Target, the tRNA(fMet)-specific endonuclease VapC from Cyanophyceae: MSSYCIDTSIFIENLCPDEQEGAATELVGQVLSGRIVIPCFAWAEIASVLRKKIRSGLLTEGEAGQLYSAFGELPIDYVDGEDIRERAWEMAQMYGLLTLYDAVFLAVAERERANYWTADTVFLKALVPKPSYVFALGGENERDG

Starting design, a 63-residue minibinder: MTLFERIAERVEQASLDPEEARPVLKYLKPQSIIYKAGGWTDDEFMEVVDKLLDGVEKGKAEQ

Co-folded model of the target and the binder:
Amino acid sequence: MSSYCIDTSIFIENLCPDEQEGAATELVGQVLSGRIVIPCFAWAEIASVLRKKIRSGLLTEGEAGQLYSAFGELPIDYVDGEDIRERAWEMAQMYGLLTLYDAVFLAVAERERANYWTADTVFLKALVPKPSYVFALGGENERDG
Amino acid sequence: MTLFERIAERVEQASLDPEEARPVLKYLKPQSIIYKAGGWTDDEFMEVVDKLLDGVEKGKAEQ
């Protein structure tokens, strides 16, 4: 069973009809077939985006509550640890990253032996050399047509 | 045929056992409600369903 670590933005792109993207949809399907492991803080990011969608009028309170409950039912492993924090600091230093939260995703994926997917092209350009477990969504055209 | 009936039929065609199908259906049901509220037609949402299930099949093949 493959383990996956994905940016929270990819889940949001798939769940929100105004942000729908076919490659993100296919990836989410792939992720649902495997083990999902992400940093502990990521659930707060997901919840915060749902709250913003309520304020903007894209979701009602009821709709956002349904999505939030659905995420709570998914078998997502939310991980943290001193080793992850230390490794993330090293990776931020290694790649010259301005903030740490992207590096935390890398550190989680490394420790958990997970395939890390991101659509952040700025982040991907900073990863030189790119770790073998890092994959770009949307760059390798998963569209079929 | 209703959208829910179409989704259930398509998931059944993917030959998933119940443990595999459950998280997929739990994800698709609320997603379908949000998309319909956003103005998507049944046919448009079934394209999303097909794409998601392509991903599930890809993930299973990698096991």

The site was largely helical. It included a nonpolar patch formed by target L15, V28, L32 and L74, the polar N14 and Q20, and a helical face running from G22 to S33. The binder met it with helices 2 and 3. All structures and outcomes described here were computational predictions, and none was tested experimentally. Each trial made one replacement in the binder and was compared with the running best, initially the starting design.

## Trial 1: K60E

Predicted affinity for the target fell sharply following K60E. Lysine and glutamate alike only grazed target S33 from helix 3. Elsewhere, the salt bridge from binder K26 to target E73 disappeared, as did hydrogen bonds from binder Y27 and Y35 to target N14. The charge reversal may have been unfavorable against this acidic protein, but the local contacts did not explain the result.

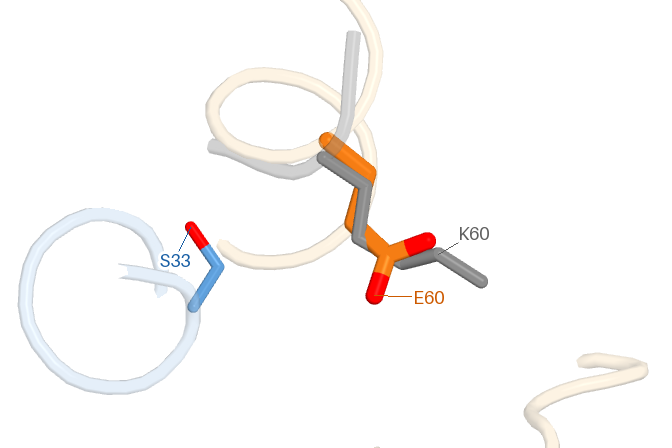
K60E beside target S33, with the old side chain in gray, the new one in orange and target residues in blue. The close-ups each come from a single predicted structure, whose polar contacts are dashed; a bond that most other predictions lack is treated as absent in the text.

## Trial 2: G59Q

Modelling indicated that G59Q would compromise binding. The helix 3 glycine had only brushed target Y4, Q30 and S33, whereas glutamine rested against them and hydrogen-bonded to Y4. However, the backbone hydrogen bond between binder G55 and target Q30 was lost, suggesting that making room for the side chain disturbed the seating of the helix.

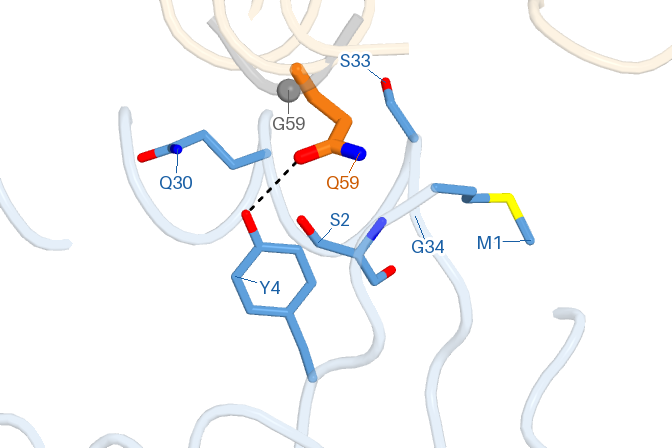
G59Q with target Y4, Q30, S33 and nearby residues.

## Trial 3: L52V

Following L52V, the binder was predicted to bind more weakly. Leucine had reached from helix 3 to target T25, V28, G29 and L32, while valine made only glancing contact with T25 and G29. The shorter side chain probably left this largely nonpolar hollow underfilled.

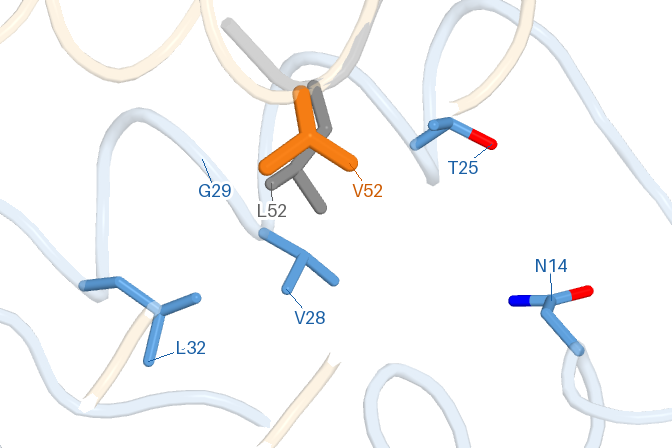
L52V with target N14, T25, V28, G29 and L32.

## Trial 4: L52Y

As a variant of the running best, L52Y was a much weaker binder in the prediction. It could not be placed reliably on the target, so its contacts were unknown. One plausible cause was the tyrosine hydroxyl, which would be costly to bury near target V28 and L32 without a hydrogen-bonding partner.

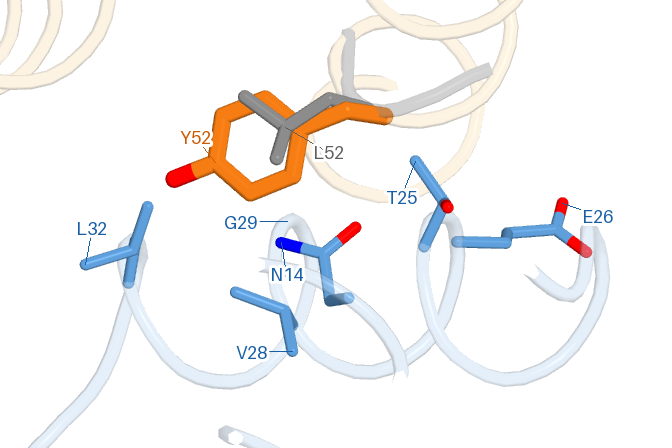
L52Y laid onto the earlier design's pose, with target T25, V28, G29, L32 and nearby residues.

## Trial 5: K58H

Computed affinity decreased following K58H. Both side chains lay against target Q30 from helix 3, but in the variant, binder Q31 lost its hydrogen bond to the backbone of target N14. Histidine is mostly uncharged at neutral pH, so it may have been a poorer neighbor for acidic target residues such as E26.

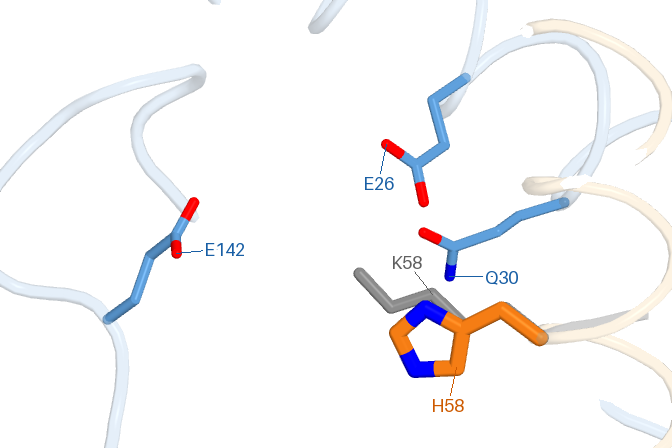
K58H with target E26, Q30 and E142.

## Trial 6: K51Y

With K51Y, predicted binding was severely compromised. The helix 3 lysine had stretched across target G22, T25 and E26, and tyrosine retained only G22 and T25. Binder K26 also lost its salt bridge, and binder Y35 its bond to the target N14 backbone. A bulky, rigid ring may have fitted poorly against this helical face.

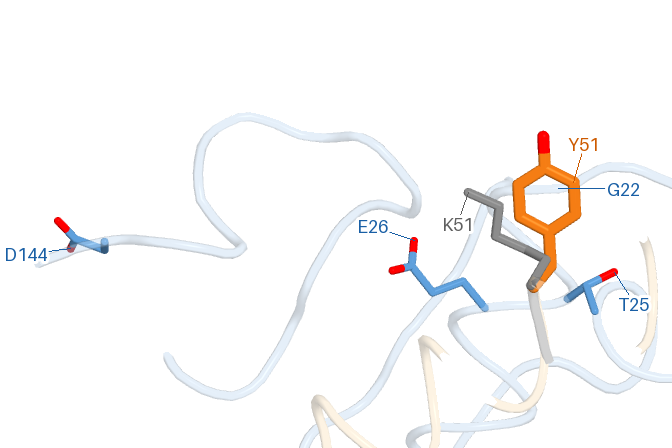
K51Y with target G22, T25, E26 and D144.

## Trial 7: Q31L

Following Q31L, the binder was expected to bind far more weakly. From helix 2, glutamine had hydrogen-bonded to both the side chain and the backbone of target N14. Leucine touched target L15 instead, and its hydrocarbon side chain probably left the polar groups of N14 unsatisfied.

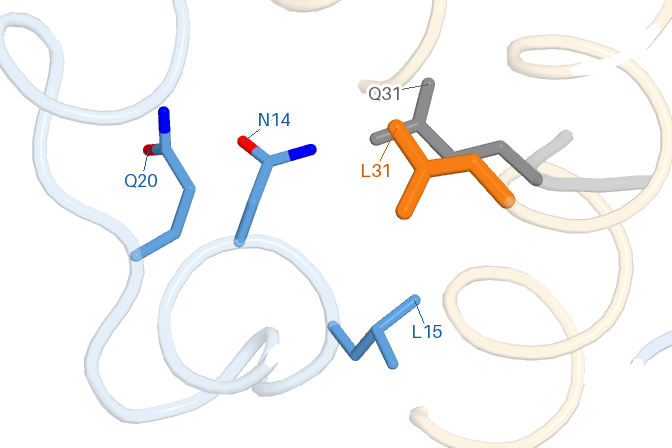
Q31L with target N14, L15 and Q20.

## Trial 8: Y35H

The Y35H variant was a weaker predicted binder than the running best. Tyrosine in helix 2 had covered target L15, C16, P17 and Q20 while hydrogen-bonding to Q20 and the N14 backbone. Histidine made no lasting contact, apparently because its smaller ring could not reach the same partners.

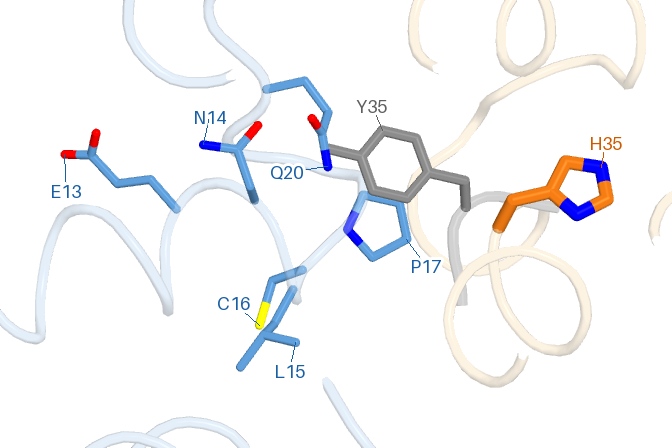
Y35H with the target stretch from E13 to P17, and Q20.

## Trial 9: Y27R

Predicted affinity dropped steeply following Y27R. The helix 2 tyrosine had nestled among target L15, V28, L32 and L74 and hydrogen-bonded to N14. The arginine variant yielded no dependable model of the complex. A flexible, charged side chain was probably a poor substitute for a ring in such nonpolar surroundings.

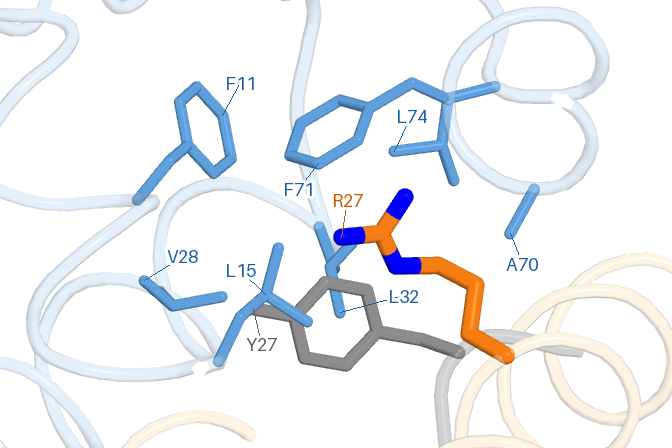
Y27R laid onto the earlier design's pose, with target L15, V28, L32, L74 and nearby residues.

## Trial 10: Y27S

Y27S was predicted to impair binding greatly, and again the position of the binder was uncertain. Serine kept a hydroxyl but lacked the ring that had filled the patch and carried that hydroxyl toward target N14. Together, the replacements at this position suggested a need for both bulk and nonpolar surface.

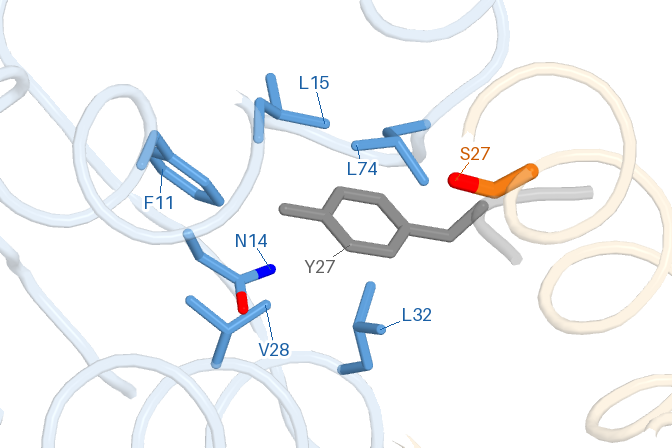
Y27S laid onto the earlier design's pose, with target F11, N14, L15, V28, L32 and L74.

## Trial 11: G55N

Following G55N, modelled binding was much weaker, and no reliable arrangement of the complex emerged. Glycine had brought helix 3 close enough to form a backbone-to-backbone hydrogen bond with target Q30. So close an approach probably left no room for the asparagine side chain.

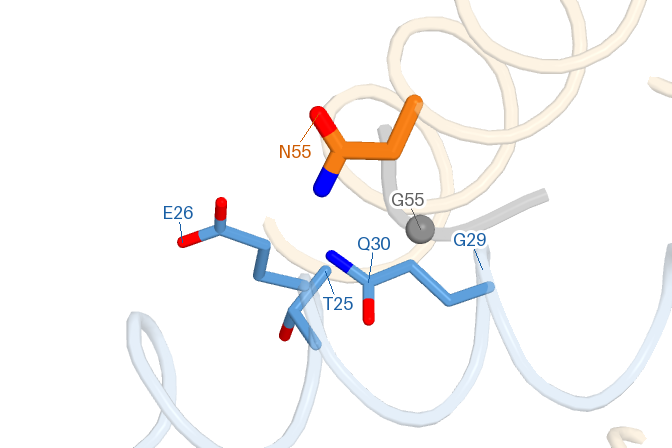
G55N with target T25, E26, G29 and Q30.

## Trial 12: I34M

Relative to the running best, I34M was computed to be a weaker binder. Isoleucine in helix 2 had contacted target P17, L59, E63 and L67, whereas methionine kept only E63 and L67. Hydrogen bonds from binder Y27 and Y35 to target N14 also vanished. The branched side chain seemed better shaped to bridge these surfaces.

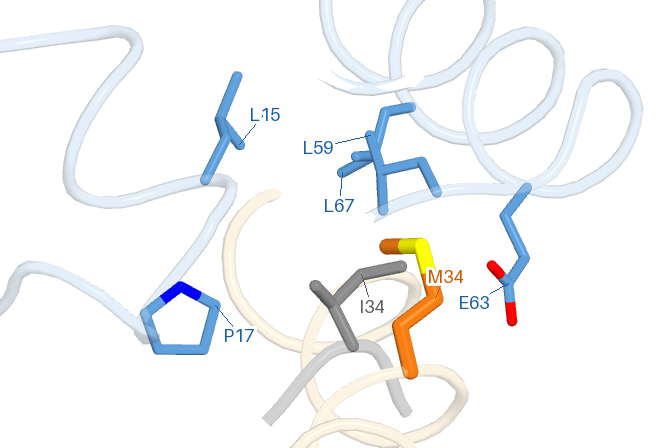
I34M with target L15, P17, L59, E63 and L67.

## Trial 13: L52F

Predicted affinity increased following L52F, and this variant became the running best. Phenylalanine met the same target residues as leucine: T25, V28, G29 and L32. Binder Y27 gained contact with target A70, and binder K60 formed a backbone hydrogen bond with target S33, although the salt bridge from binder K26 was lost. The ring probably filled the hollow more completely than leucine or valine, without the hydroxyl of tyrosine.

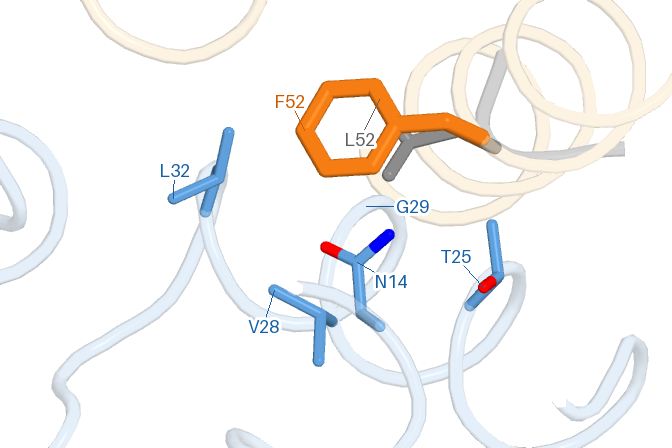
L52F with target N14, T25, V28, G29 and L32.

## Trial 14: P23M

Adding P23M was predicted to improve binding, and the L52F/P23M design became the running best. Proline in helix 2 had made no persistent contact, whereas methionine reached target L32 and E73. Binder F52 lost contact with target T25, but the long, nonpolar methionine probably more than compensated by covering the edge of the hydrophobic patch.

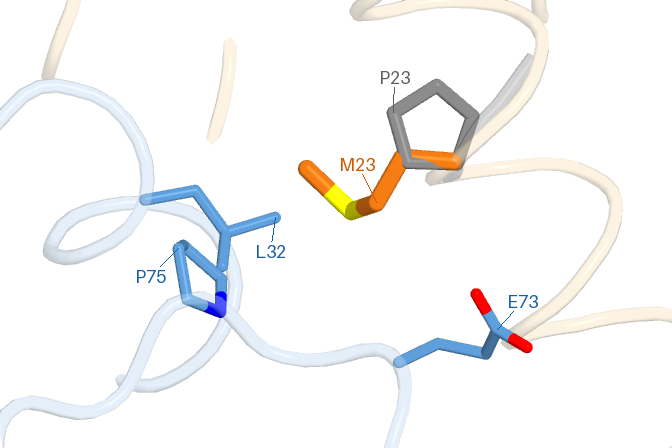
P23M with target L32, E73 and P75.

## Trial 15: Y35W

Following Y35W, the binder was expected to bind more weakly. Tryptophan still covered target C16, P17 and Q20, and it added contact with L15 and a hydrogen bond to that residue's backbone. It lost tyrosine's bonds to Q20 and the N14 backbone, however, and binder I34 parted from target P17. As with histidine, a different ring apparently could not reproduce the tyrosine's hydrogen-bonding geometry.

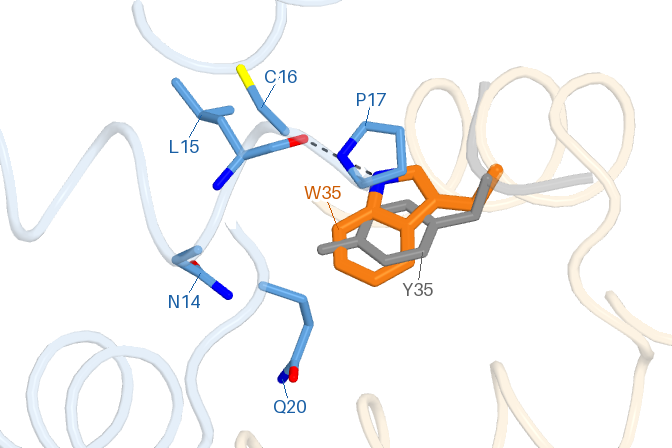
Y35W with target N14, L15, C16, P17 and Q20.

## Trial 16: K51Q

K51Q was about as effective a predicted binder as the running best, and was not retained. Glutamine kept contact with target G22 but not with T25 or E26. Neither those contacts nor the positive charge seemed essential, which supported the idea that tyrosine had been penalized for its shape.

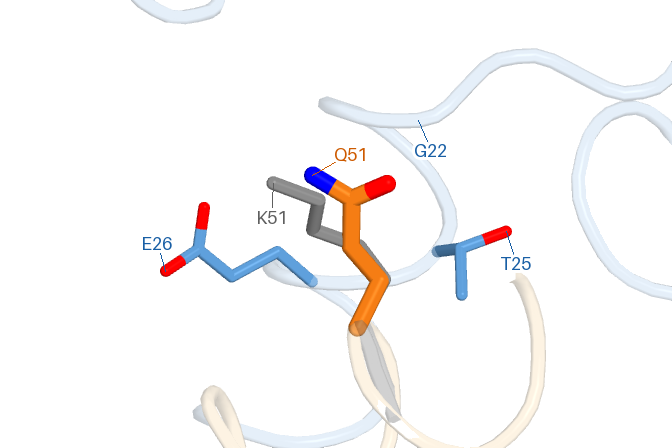
K51Q with target G22, T25 and E26.

## Trial 17: G38R

Computed affinity was essentially maintained following G38R, and the running best stayed unchanged. The helix 2 glycine had no stable contact, whereas arginine touched target P17, hydrogen-bonded to the target L58 backbone and formed a salt bridge with target E63. Binder W40 meanwhile lost contact with P17. That loss, with the cost of ordering and desolvating arginine, may have offset the gains.

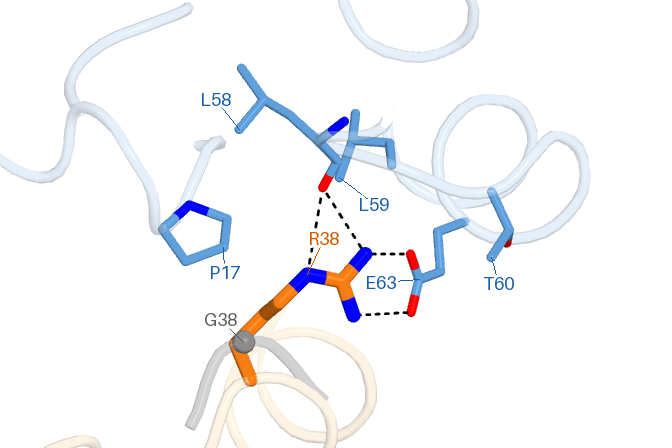
G38R with target P17, L58, L59, T60 and E63.

## Trial 18: K60E

Made this time in the L52F/P23M design, K60E was predicted to compromise binding severely. Binder K60 had by now acquired a backbone hydrogen bond with target S33, and the glutamate variant could not be positioned with confidence. Since glutamate has the same backbone, the repeated result pointed to an effect of charge, though the contacts did not establish this.

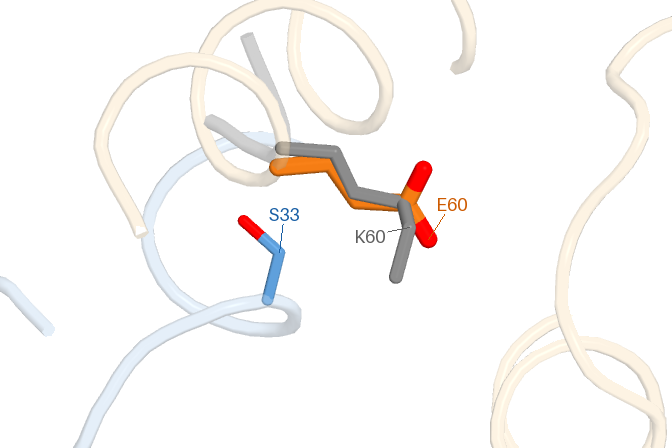
K60E beside target S33.

## The resulting design

The best design overall carried L52F/P23M. It was predicted to bind far better than the starting design, with a confidently modelled interface.

Final sequence: MTLFERIAERVEQASLDPEEARMVLKYLKPQSIIYKAGGWTDDEFMEVVDKFLDGVEKGKAEQ

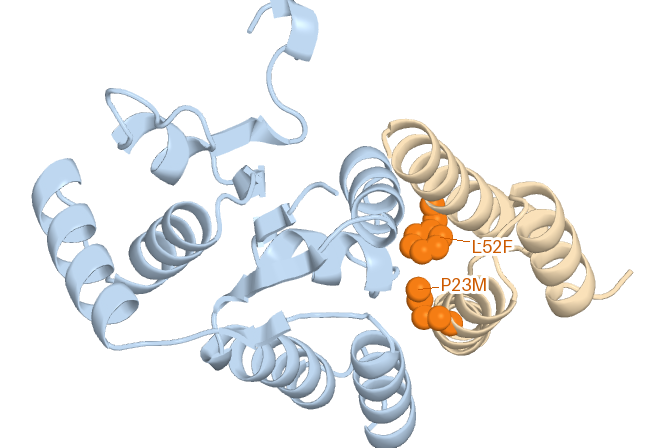
The final complex, with the target in pale blue, the binder in pale orange and the side chains that differ from the start as orange spheres.

## What the target wants from a binder

The predictions favored nonpolar coverage of the patch around target L15, V28, L32 and L74. Binder Y27 supplied a ring with a hydrogen bond to target N14, F52 filled the neighboring hollow, and M23 extended the coverage. Small side chains were disfavored at binder positions 27 and 52, as were arginine at 27 and tyrosine at 52.

Around target N14, P17 and Q20, the predictions preferred a hydrogen-bonding tyrosine at binder position 35 and a branched isoleucine at 34. Glutamine was preferred to leucine at 31, although its hydrogen bonds did not persist in the final model.

Along helix 3, the predictions favored glycine at binder positions 55 and 59, probably to allow a close approach, and lysine at 58 and 60. Position 51 accepted lysine or glutamine. The replacements most to be avoided on this helix were tyrosine at 51 or 52, asparagine at 55 and glutamate at 60. Extra polar contacts at positions 38 and 59 brought no predicted gain, whereas both improvements came from nonpolar side chains placed against target L32.